Design review of a nanobody against RsmD

The starting design was a nanobody (VHH) modelled against a loop-rich patch of RsmD, the 16S rRNA (guanine(966)-N(2))-methyltransferase from Alphaproteobacteria. All structures were computed, and every statement about binding rests on prediction, not measurement. Residues are numbered sequentially along each chain, not by an antibody scheme.

Target sequence: MRIVGGKFKGRNINTPKGNTTRPTSDQARESMFNILGHADWAPALDGANVIDIFAGSGALGLEALSRGAHFCLFVETEPKARAAIRDNIDTMGLGGMTRLHRRDATKLRIEPSNLRGPFDFVFLDPPYNKNLARPVLRKLIEQGLITNTSAIIYEMGKEEEPNLRGYTVHDTRHWGAAKVVFMGMA

Starting design: QVQLQESGGGLVQAGGSLRLSCAASGTISRINVTGWYRQAPGKEREFVATIYSNGRTEYADSVKGRFTISRDNAKNTVYLQMNSLKPEDTAVYYCAVKGKSSSAGPDDYDYWGQGTQVTVSS

Predicted starting complex, target first:
């Protein structure tokens, strides 16, 4: 798995050991960021604040940083995934531009000024079919961490049909077994 | 085509203040990043300050606390307020802009102004 664009293009990203689930392909991530870079509904990546929730290897947040994002908060409870994210941060020299949070995303207590929020980009890749996205997003909105200019990138299973009431869906893409919804606050 | 016009330069005594303006005109669909840079005689061009479309700002260490970058979206103009000026601030000051859909890299800019002279006398 590699960074596809920006300052760290071609840099290898370590993934958690023993992961047998589908990784997001380099091509899918490239397509995702091409959409974000050109869509009129998306904020700019240069200078952006990013949160990568259920971050896994951190590939999405690291790609955003490579493309000019200012800061990324990684939220990941799995110890193997956190170890991979920390290793990638260290090898890329990104300690000053990142924070790694181990708490459950549904229980985040984040002060905007302390974590450089609000966030311009919210990457959300929860375990499929567990209905975890809505309570996480509600928590972030209540704390002022998502605003009317934020872009939310919500990955789910191909057949999943979550309740997106209260959000504006900008685009929906299918990459392999994943469905990715690009949305913002209504 | 984007045209950048810097203004507000001039001669000022040490300890004084100036406000530089960078007015953008033309067809760039959205300016995401505006930067100020300066170049003193015999020296390389150096970073001064940046403002992003989300309002975030960055400053060179040498100007933190003395300079403030700001934006007036209605006038499509970025300002650099320079307080407590020192002789070492003497330079030609350039503004530069980058659009959201630019192919320029994170540290590159699409358009540069022609510069405005700032001279700080002791």
């Amino acid at each position: 798995m590699r960074i596809v664009g920006g300052k760290f293009k071609g840099r290898n990203i370590n993934t958690p050991k023993g992961n047998t689930t589908r990784p997001t392909s380099d091509q899918a991530r490239e397509s995702m960021f091409n959409i974000l870079g050109h869509a009129d509904w998306a904020p700019a990546l240069d200078g952006a604040n990013v949160i990568d929730i259920f971050a896994g290897s951190g590939a999405l947040g690291l790609e955003a940083l490579s493309r000019g994002a200012h800061f990324c908060l990684f939220v990941e409870t799995e110890p193997k995934a956190r170890a991979a994210i920390r290793d990638n941060i260290d090898t890329m020299g990104l300690g000053g531009m990142t924070r790694l949070h181990r708490r459950d995303a549904t229980k985040l207590r984040i002060e905007p000024s302390n974590l450089r929020g609000p966030f311009d980009f919210v990457f959300l890749d929860p375990p499929y079919n567990k209905n975890l996205a809505r309570p996480v997003l509600r928590k972030l909105i209540e704390q002022g961490l998502i605003t009317n200019t934020s872009a939310i990138i919500y990955e789910m299973g191909k057949e999943e049909e979550p309740n997106l009431r209260g959000y504006t869906v900008h685009d929906t893409r299918h990459w392999g077994a994943a469905k990715v919804v690009f949305m913002g606050m209504a | 085509q984007v045209q950048l016009q810097e203004s507000g330069g001039g001669l000022v005594q040490a300890g004084g203040s100036l406000r530089l303006s960078c007015a953008a005109s033309g067809t760039i669909s959205r300016i995401n990043v505006t930067g100020w840079y300066r170049q003193a005689p015999g020296k390389e061009r150096e970073f001064v300050a940046t403002i992003y479309s989300n309002g975030r700002t960055e400053y060179a260490d040498s100007v933190k606390g003395r300079f403030t970058i700001s934006r007036d979206n209605a006038k499509n103009t970025v300002y650099l307020q320079m307080n407590s000026l020192k002789p070492e601030d003497t330079a030609v000051y350039y503004c530069a802009v980058k659009g959201k859909s630019s192919s320029a890299g994170p540290d590159d800019y699409d358009y540069w102004g022609q510069g405005t002279q700032v001279t700080v006398s002791s």

The binder's CDR1 residues Asn32 and Val33 rested on target Ala44 and Asp46, respectively. In CDR2, Tyr52 lay against target Asp46 and Gly47, Asn54 and Arg56 hydrogen-bonded to the Gly47 backbone, and Arg56 also bonded to and leaned on target His70. In CDR3, Lys98 formed a salt bridge with target Asp46, while Lys100 bonded to the backbone of target Ala39 and Ala42 and touched Ala44.

With N32L in CDR1, the predicted association with the target deteriorated. Asn32 had rested on target Ala44, but the leucine variant could not be placed reliably. A larger, nonpolar side chain may have been a poor fit so near the charged target Asp46. The starting design remained the current lead.

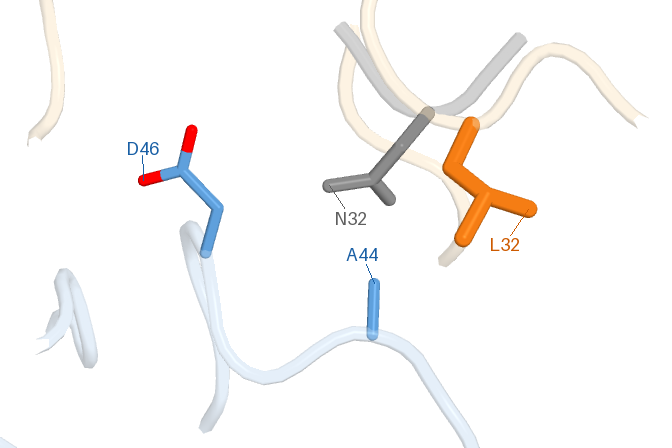
N32L is shown near target Ala44 and Asp46, with the old side chain gray, the new one orange and target residues blue. Only one of the repeated predictions is pictured each time, with dashes for its possible hydrogen bonds; a bond that most other predictions lack is treated as absent in the text.

The variant pairing Y52S and N54F in CDR2 showed a large loss in predicted affinity and had no dependable binding mode. Serine removed the ring that had covered target Asp46 and Gly47, and phenylalanine could not reproduce the hydrogen bond from Asn54 to Gly47. Either could have been responsible.

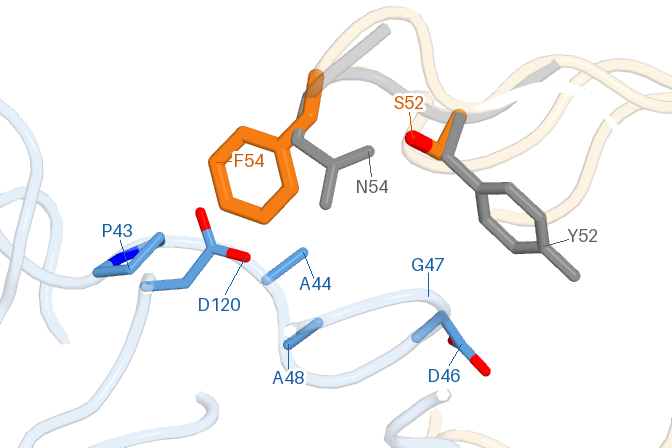
Y52S and N54F are laid onto the earlier design's pose, near target Pro43, Ala44, Asp46, Gly47, Ala48 and Asp120.

Introduced into the current lead, G99R produced no net change in predicted binding. Neither glycine nor arginine at this CDR3 position engaged the target consistently, which probably explained the tolerance. Gly99 was retained.

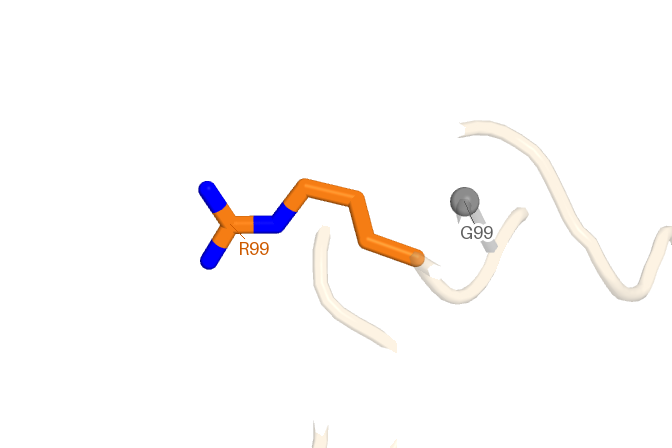
G99R is shown, with no target residue close enough to be drawn.

With Y52F and D107Y, the modelled association improved greatly. Phe52 covered target Asp46 and Gly47 as tyrosine had, suggesting that the hydroxyl was dispensable, and CDR3 position 107 had no stable contact before or after. Elsewhere, binder Arg30 gained a hydrogen bond to the target Ala42 backbone, Asn32 settled against Asp46, and Lys100 traded packing on Ala44 for His38. Neither mutation could be credited alone, and both entered the current lead.

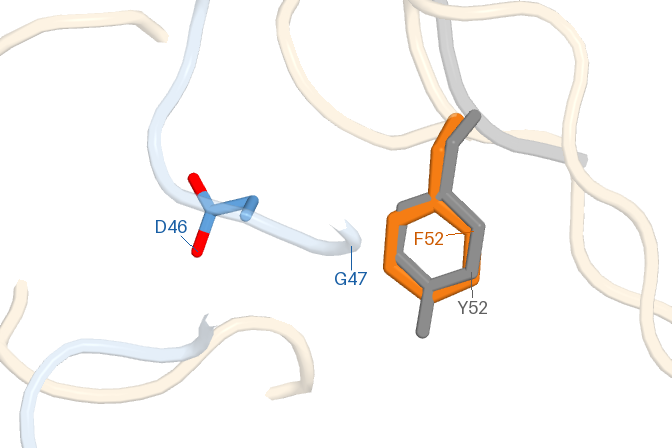
Y52F is shown beside target Asp46 and Gly47.

The variant carrying R56K and S101T lost predicted affinity. Lys56 kept the bond to the target Gly47 backbone and added one to Asn49, but gave up arginine's packing against His70. Thr101 in CDR3 only grazed target His38. Losing the His70 contact was a plausible cause, although the threonine could not be excluded.

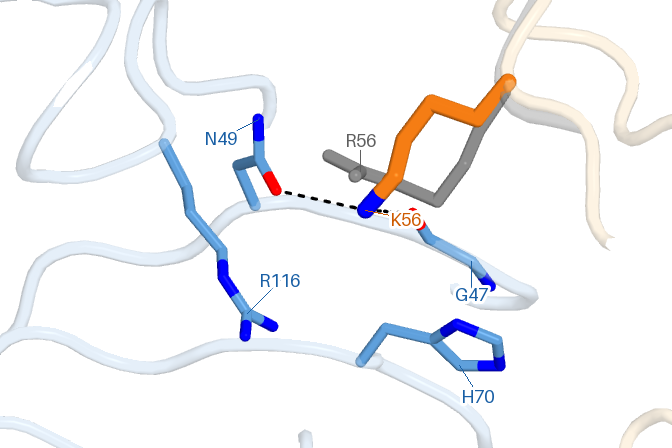
R56K is shown among target Gly47, Asn49, His70 and Arg116.

Together, R30Q and N54L produced a large loss in computed binding. Gln30 dropped arginine's bond to the target Ala42 backbone. Asn54 had bonded to target Gly47 and Asp120 in the current lead, whereas leucine merely lay against Ala44 and Ala48. CDR3 also rearranged, with binder Ser103 gaining a backbone bond to target Gly6 and Pro106 leaving Asp46. The new contacts apparently did not make up for the lost ones.

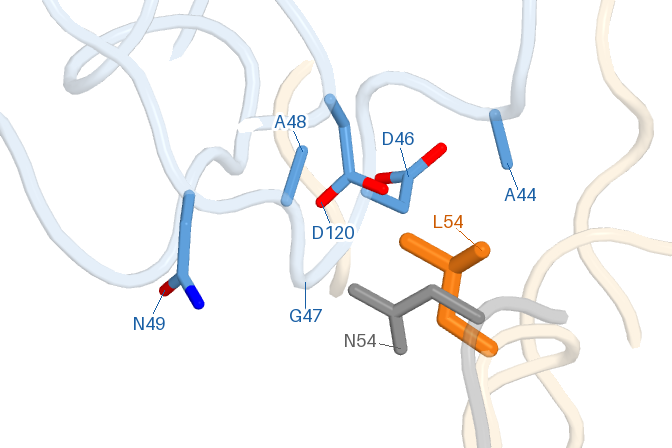
N54L is shown with target Ala44, Asp46, Gly47, Ala48, Asn49 and Asp120.

With R30E, N54K and A104L, the predicted association deteriorated sharply, and no credible pose emerged. Glutamate could not donate the bond that Arg30 had made to the target backbone, lysine lengthened the side chain between target Gly47 and Asp120, and leucine added bulk where Ala104 had brushed target Arg67. Their effects could not be separated.

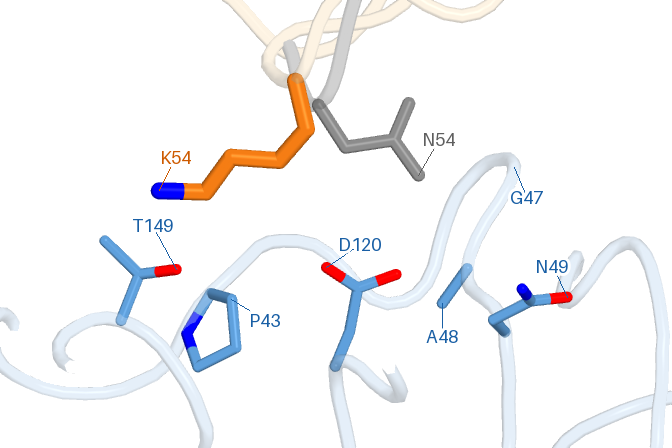
N54K is laid onto the earlier design's pose, near target Pro43, Gly47, Ala48, Asn49, Asp120 and Thr149.

The variant with V33R and P106S suffered a large loss in predicted affinity, and its placement was uncertain. Val33 had touched target Asp46, and Pro106 had rested on Asp46 and Gly68. Despite its complementary charge, arginine may have crowded Asp46, or losing proline may have loosened CDR3.

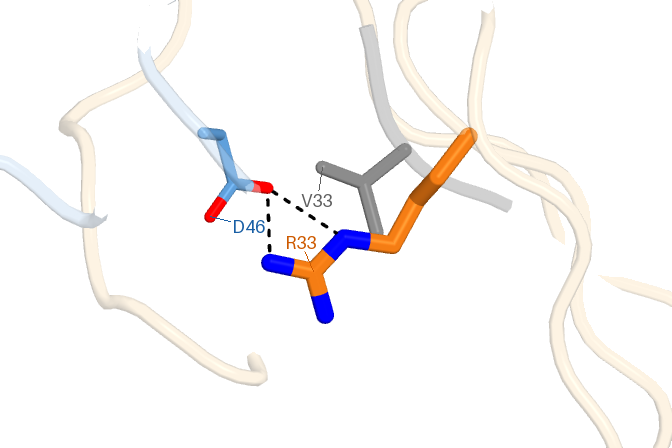
V33R is shown next to target Asp46.

Introduced together, R56N, S101G and the reversion Y107D produced a gain in predicted binding. Asn56 kept the Gly47 bond and His70 packing while adding a bond to target Asn49. Gly101 and Asp107 only brushed target Gly37 and Lys7, respectively. The pose shifted: binder Glu58 engaged His70, Asn32 moved its hydrogen bond to the Asp46 backbone, and Arg30 released Ala42. The shorter residue at 56 may have let CDR2 seat better, although it was not tested alone. This variant became the current lead.

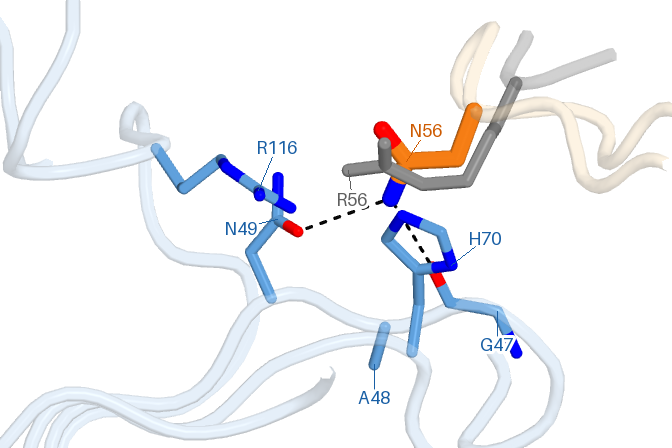
R56N is shown among target Gly47, Ala48, Asn49, His70 and Arg116.

With F52V, N56L and D107L, the computed association deteriorated severely, leaving no trustworthy pose. Valine removed the ring over target Asp46 and Gly47, Leu56 could not bond to Gly47 or Asn49, and Leu107 removed a negative charge near Lys7. The CDR2 changes were likelier causes, since Asp107 had made only faint contact.

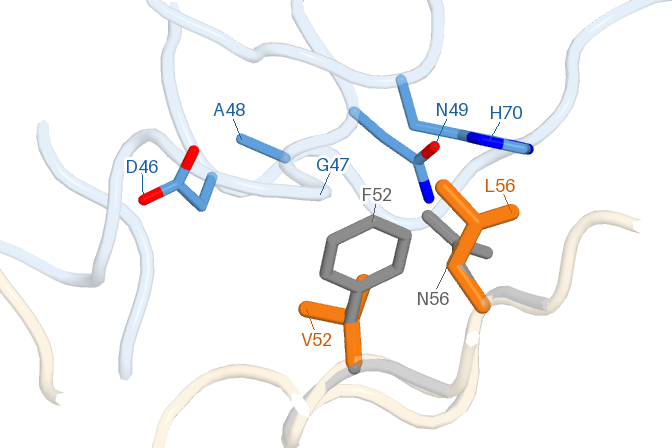
F52V and N56L are laid onto the earlier design's pose, near target Asp46, Gly47, Ala48, Asn49 and His70.

The E58T variant left predicted affinity about level. Glu58 in CDR2 had bonded to and pressed against target His70, which threonine scarcely reached, and binder Pro106 left target Gly68. The glutamate's contacts therefore seemed to contribute little, though Glu58 stayed in the current lead.

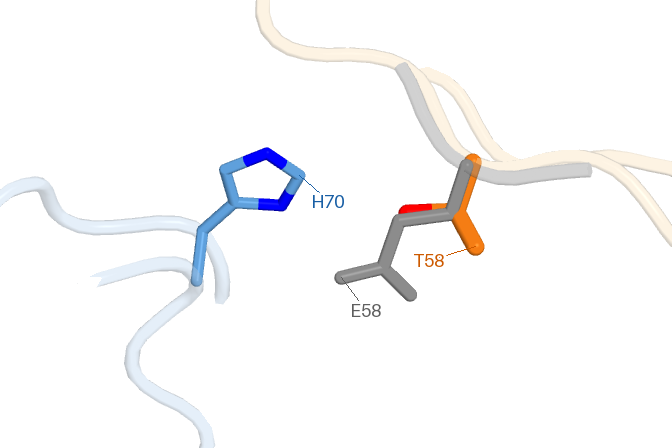
E58T is shown beside target His70.

Introduced alone, N54R produced a large loss in predicted binding. Arginine formed a salt bridge with target Asp120, bonded to the Pro118 backbone and lay against Asn49, but abandoned Gly47. Binder Asn56 also lost Asn49 and His70, and Asn32 lost its bond to the Asp46 backbone. The long side chain apparently disturbed its neighbors more than the salt bridge could repay.

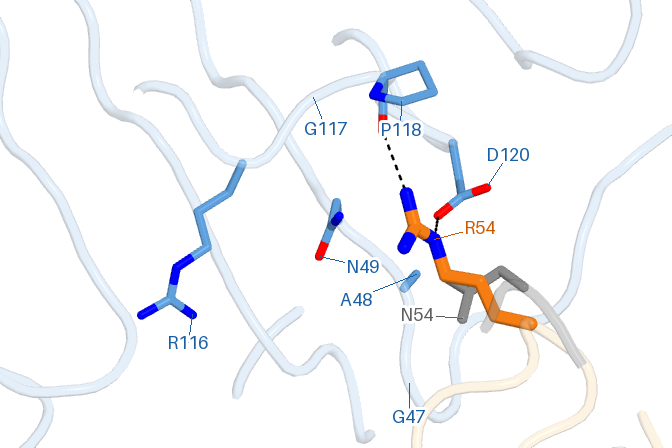
N54R is shown with target Gly47, Ala48, Asn49, Arg116, Gly117, Pro118 and Asp120.

With V33A, the modelled association improved. Alanine gave up valine's contact with target Asp46, but binder Arg30 now bonded to the backbone of target Asp40 and Ala42, and Asn32 switched its bond from the Asp46 backbone to the side chain. Lys100 and Pro106 lost packing on target Ala44 and Gly68, respectively. Less bulk may have allowed CDR1 to settle more favorably. Ala33 joined the current lead.

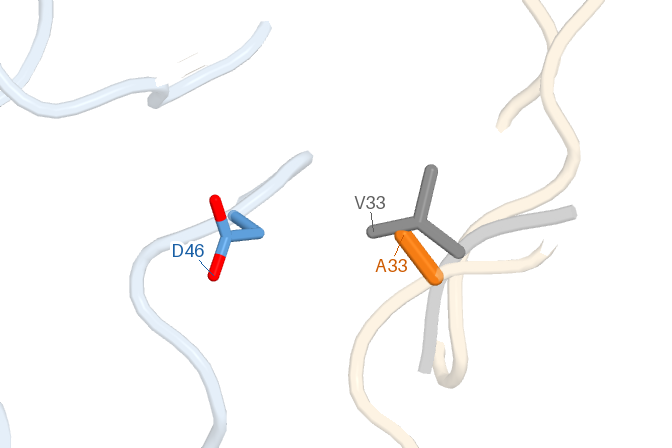
V33A is shown near target Asp46.

The N32S variant roughly matched the current lead in predicted affinity. Serine preserved the bond and packing with target Asp46 but let go of Ala44. Binder Lys100 picked up Pro43 and Ala44, while Pro106 left Gly6. Considering the earlier leucine, a small polar residue seemed to suit this position. Asn32 was kept.

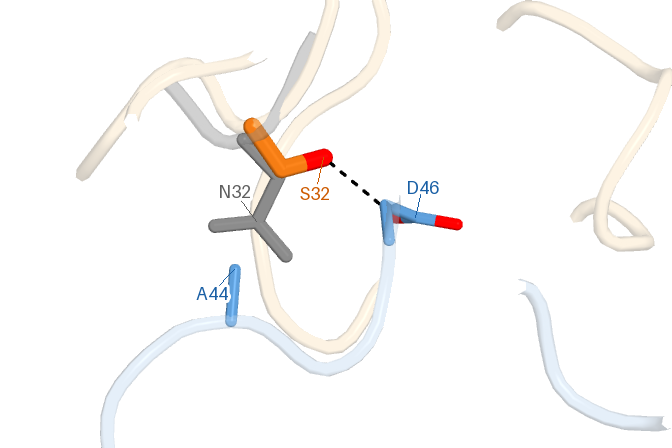
N32S is shown beside target Ala44 and Asp46.

Combined, N54R, N56L and D107A produced a large loss in computed binding. Arg54 again paired with target Asp120 and Leu56 still touched His70, but neither bonded to Gly47. Ala107 lost the salt bridge that Asp107 had by then formed with target Lys7. The pose shifted, and binder Pro106 left Gly6 and Arg67. Since N54R had been so costly alone, the other mutations' shares remained unclear.

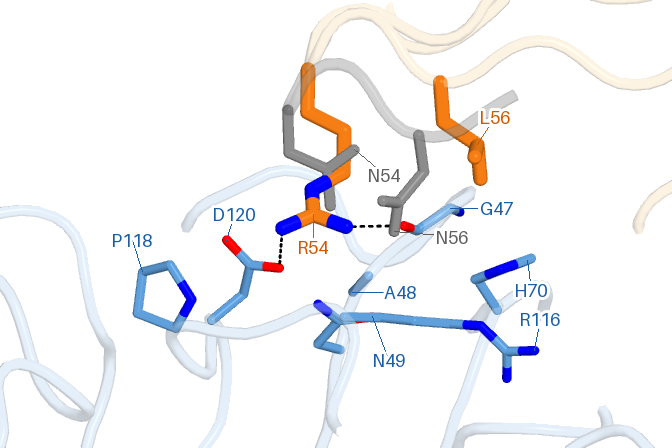
N54R and N56L are shown with target Gly47, Ala48, Asn49, His70, Arg116, Pro118 and Asp120.

The best design overall carried V33A, Y52F, R56N and S101G. Its interface was modelled with confidence, and its predicted binding was far better than that of the starting design.

Final design: QVQLQESGGGLVQAGGSLRLSCAASGTISRINATGWYRQAPGKEREFVATIFSNGNTEYADSVKGRFTISRDNAKNTVYLQMNSLKPEDTAVYYCAVKGKGSSAGPDDYDYWGQGTQVTVSS

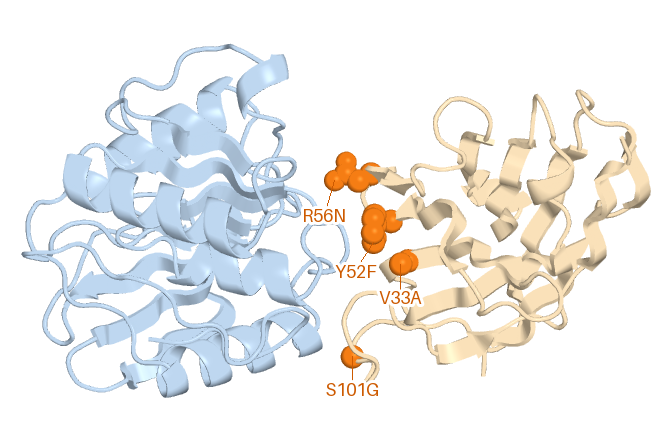
The whole final complex is shown, with the target pale blue, the binder pale orange and side chains that differ from the start as orange spheres.

The predictions favored a binder that met the target's loop around Asp46 and Gly47 with compact polar side chains and an aromatic ring. Asn54 was the clearest preference, linking the Gly47 backbone and Asp120, while Asn56 reached Gly47, Asn49 and His70, and Phe52 covered Asp46 and Gly47. CDR1 did best with asparagine or serine at 32 and alanine at 33. Around this core, binder Arg30 and Lys100 bonded to the target backbone between Ala39 and Ala42, Lys98 and Asp107 paired with target Asp46 and Lys7, and Pro106 rested on Gly6, Lys7 and Arg67, although none of these was tested alone. Positions 58 and 99 tolerated the changes tried. The predictions argued against longer or hydrophobic residues at 54, even when they offered a salt bridge, and against leucine at 32. Less certainly, because the evidence came from combined mutations, they also disfavored leucine at 56, bulk at 33 and removal of the ring at 52.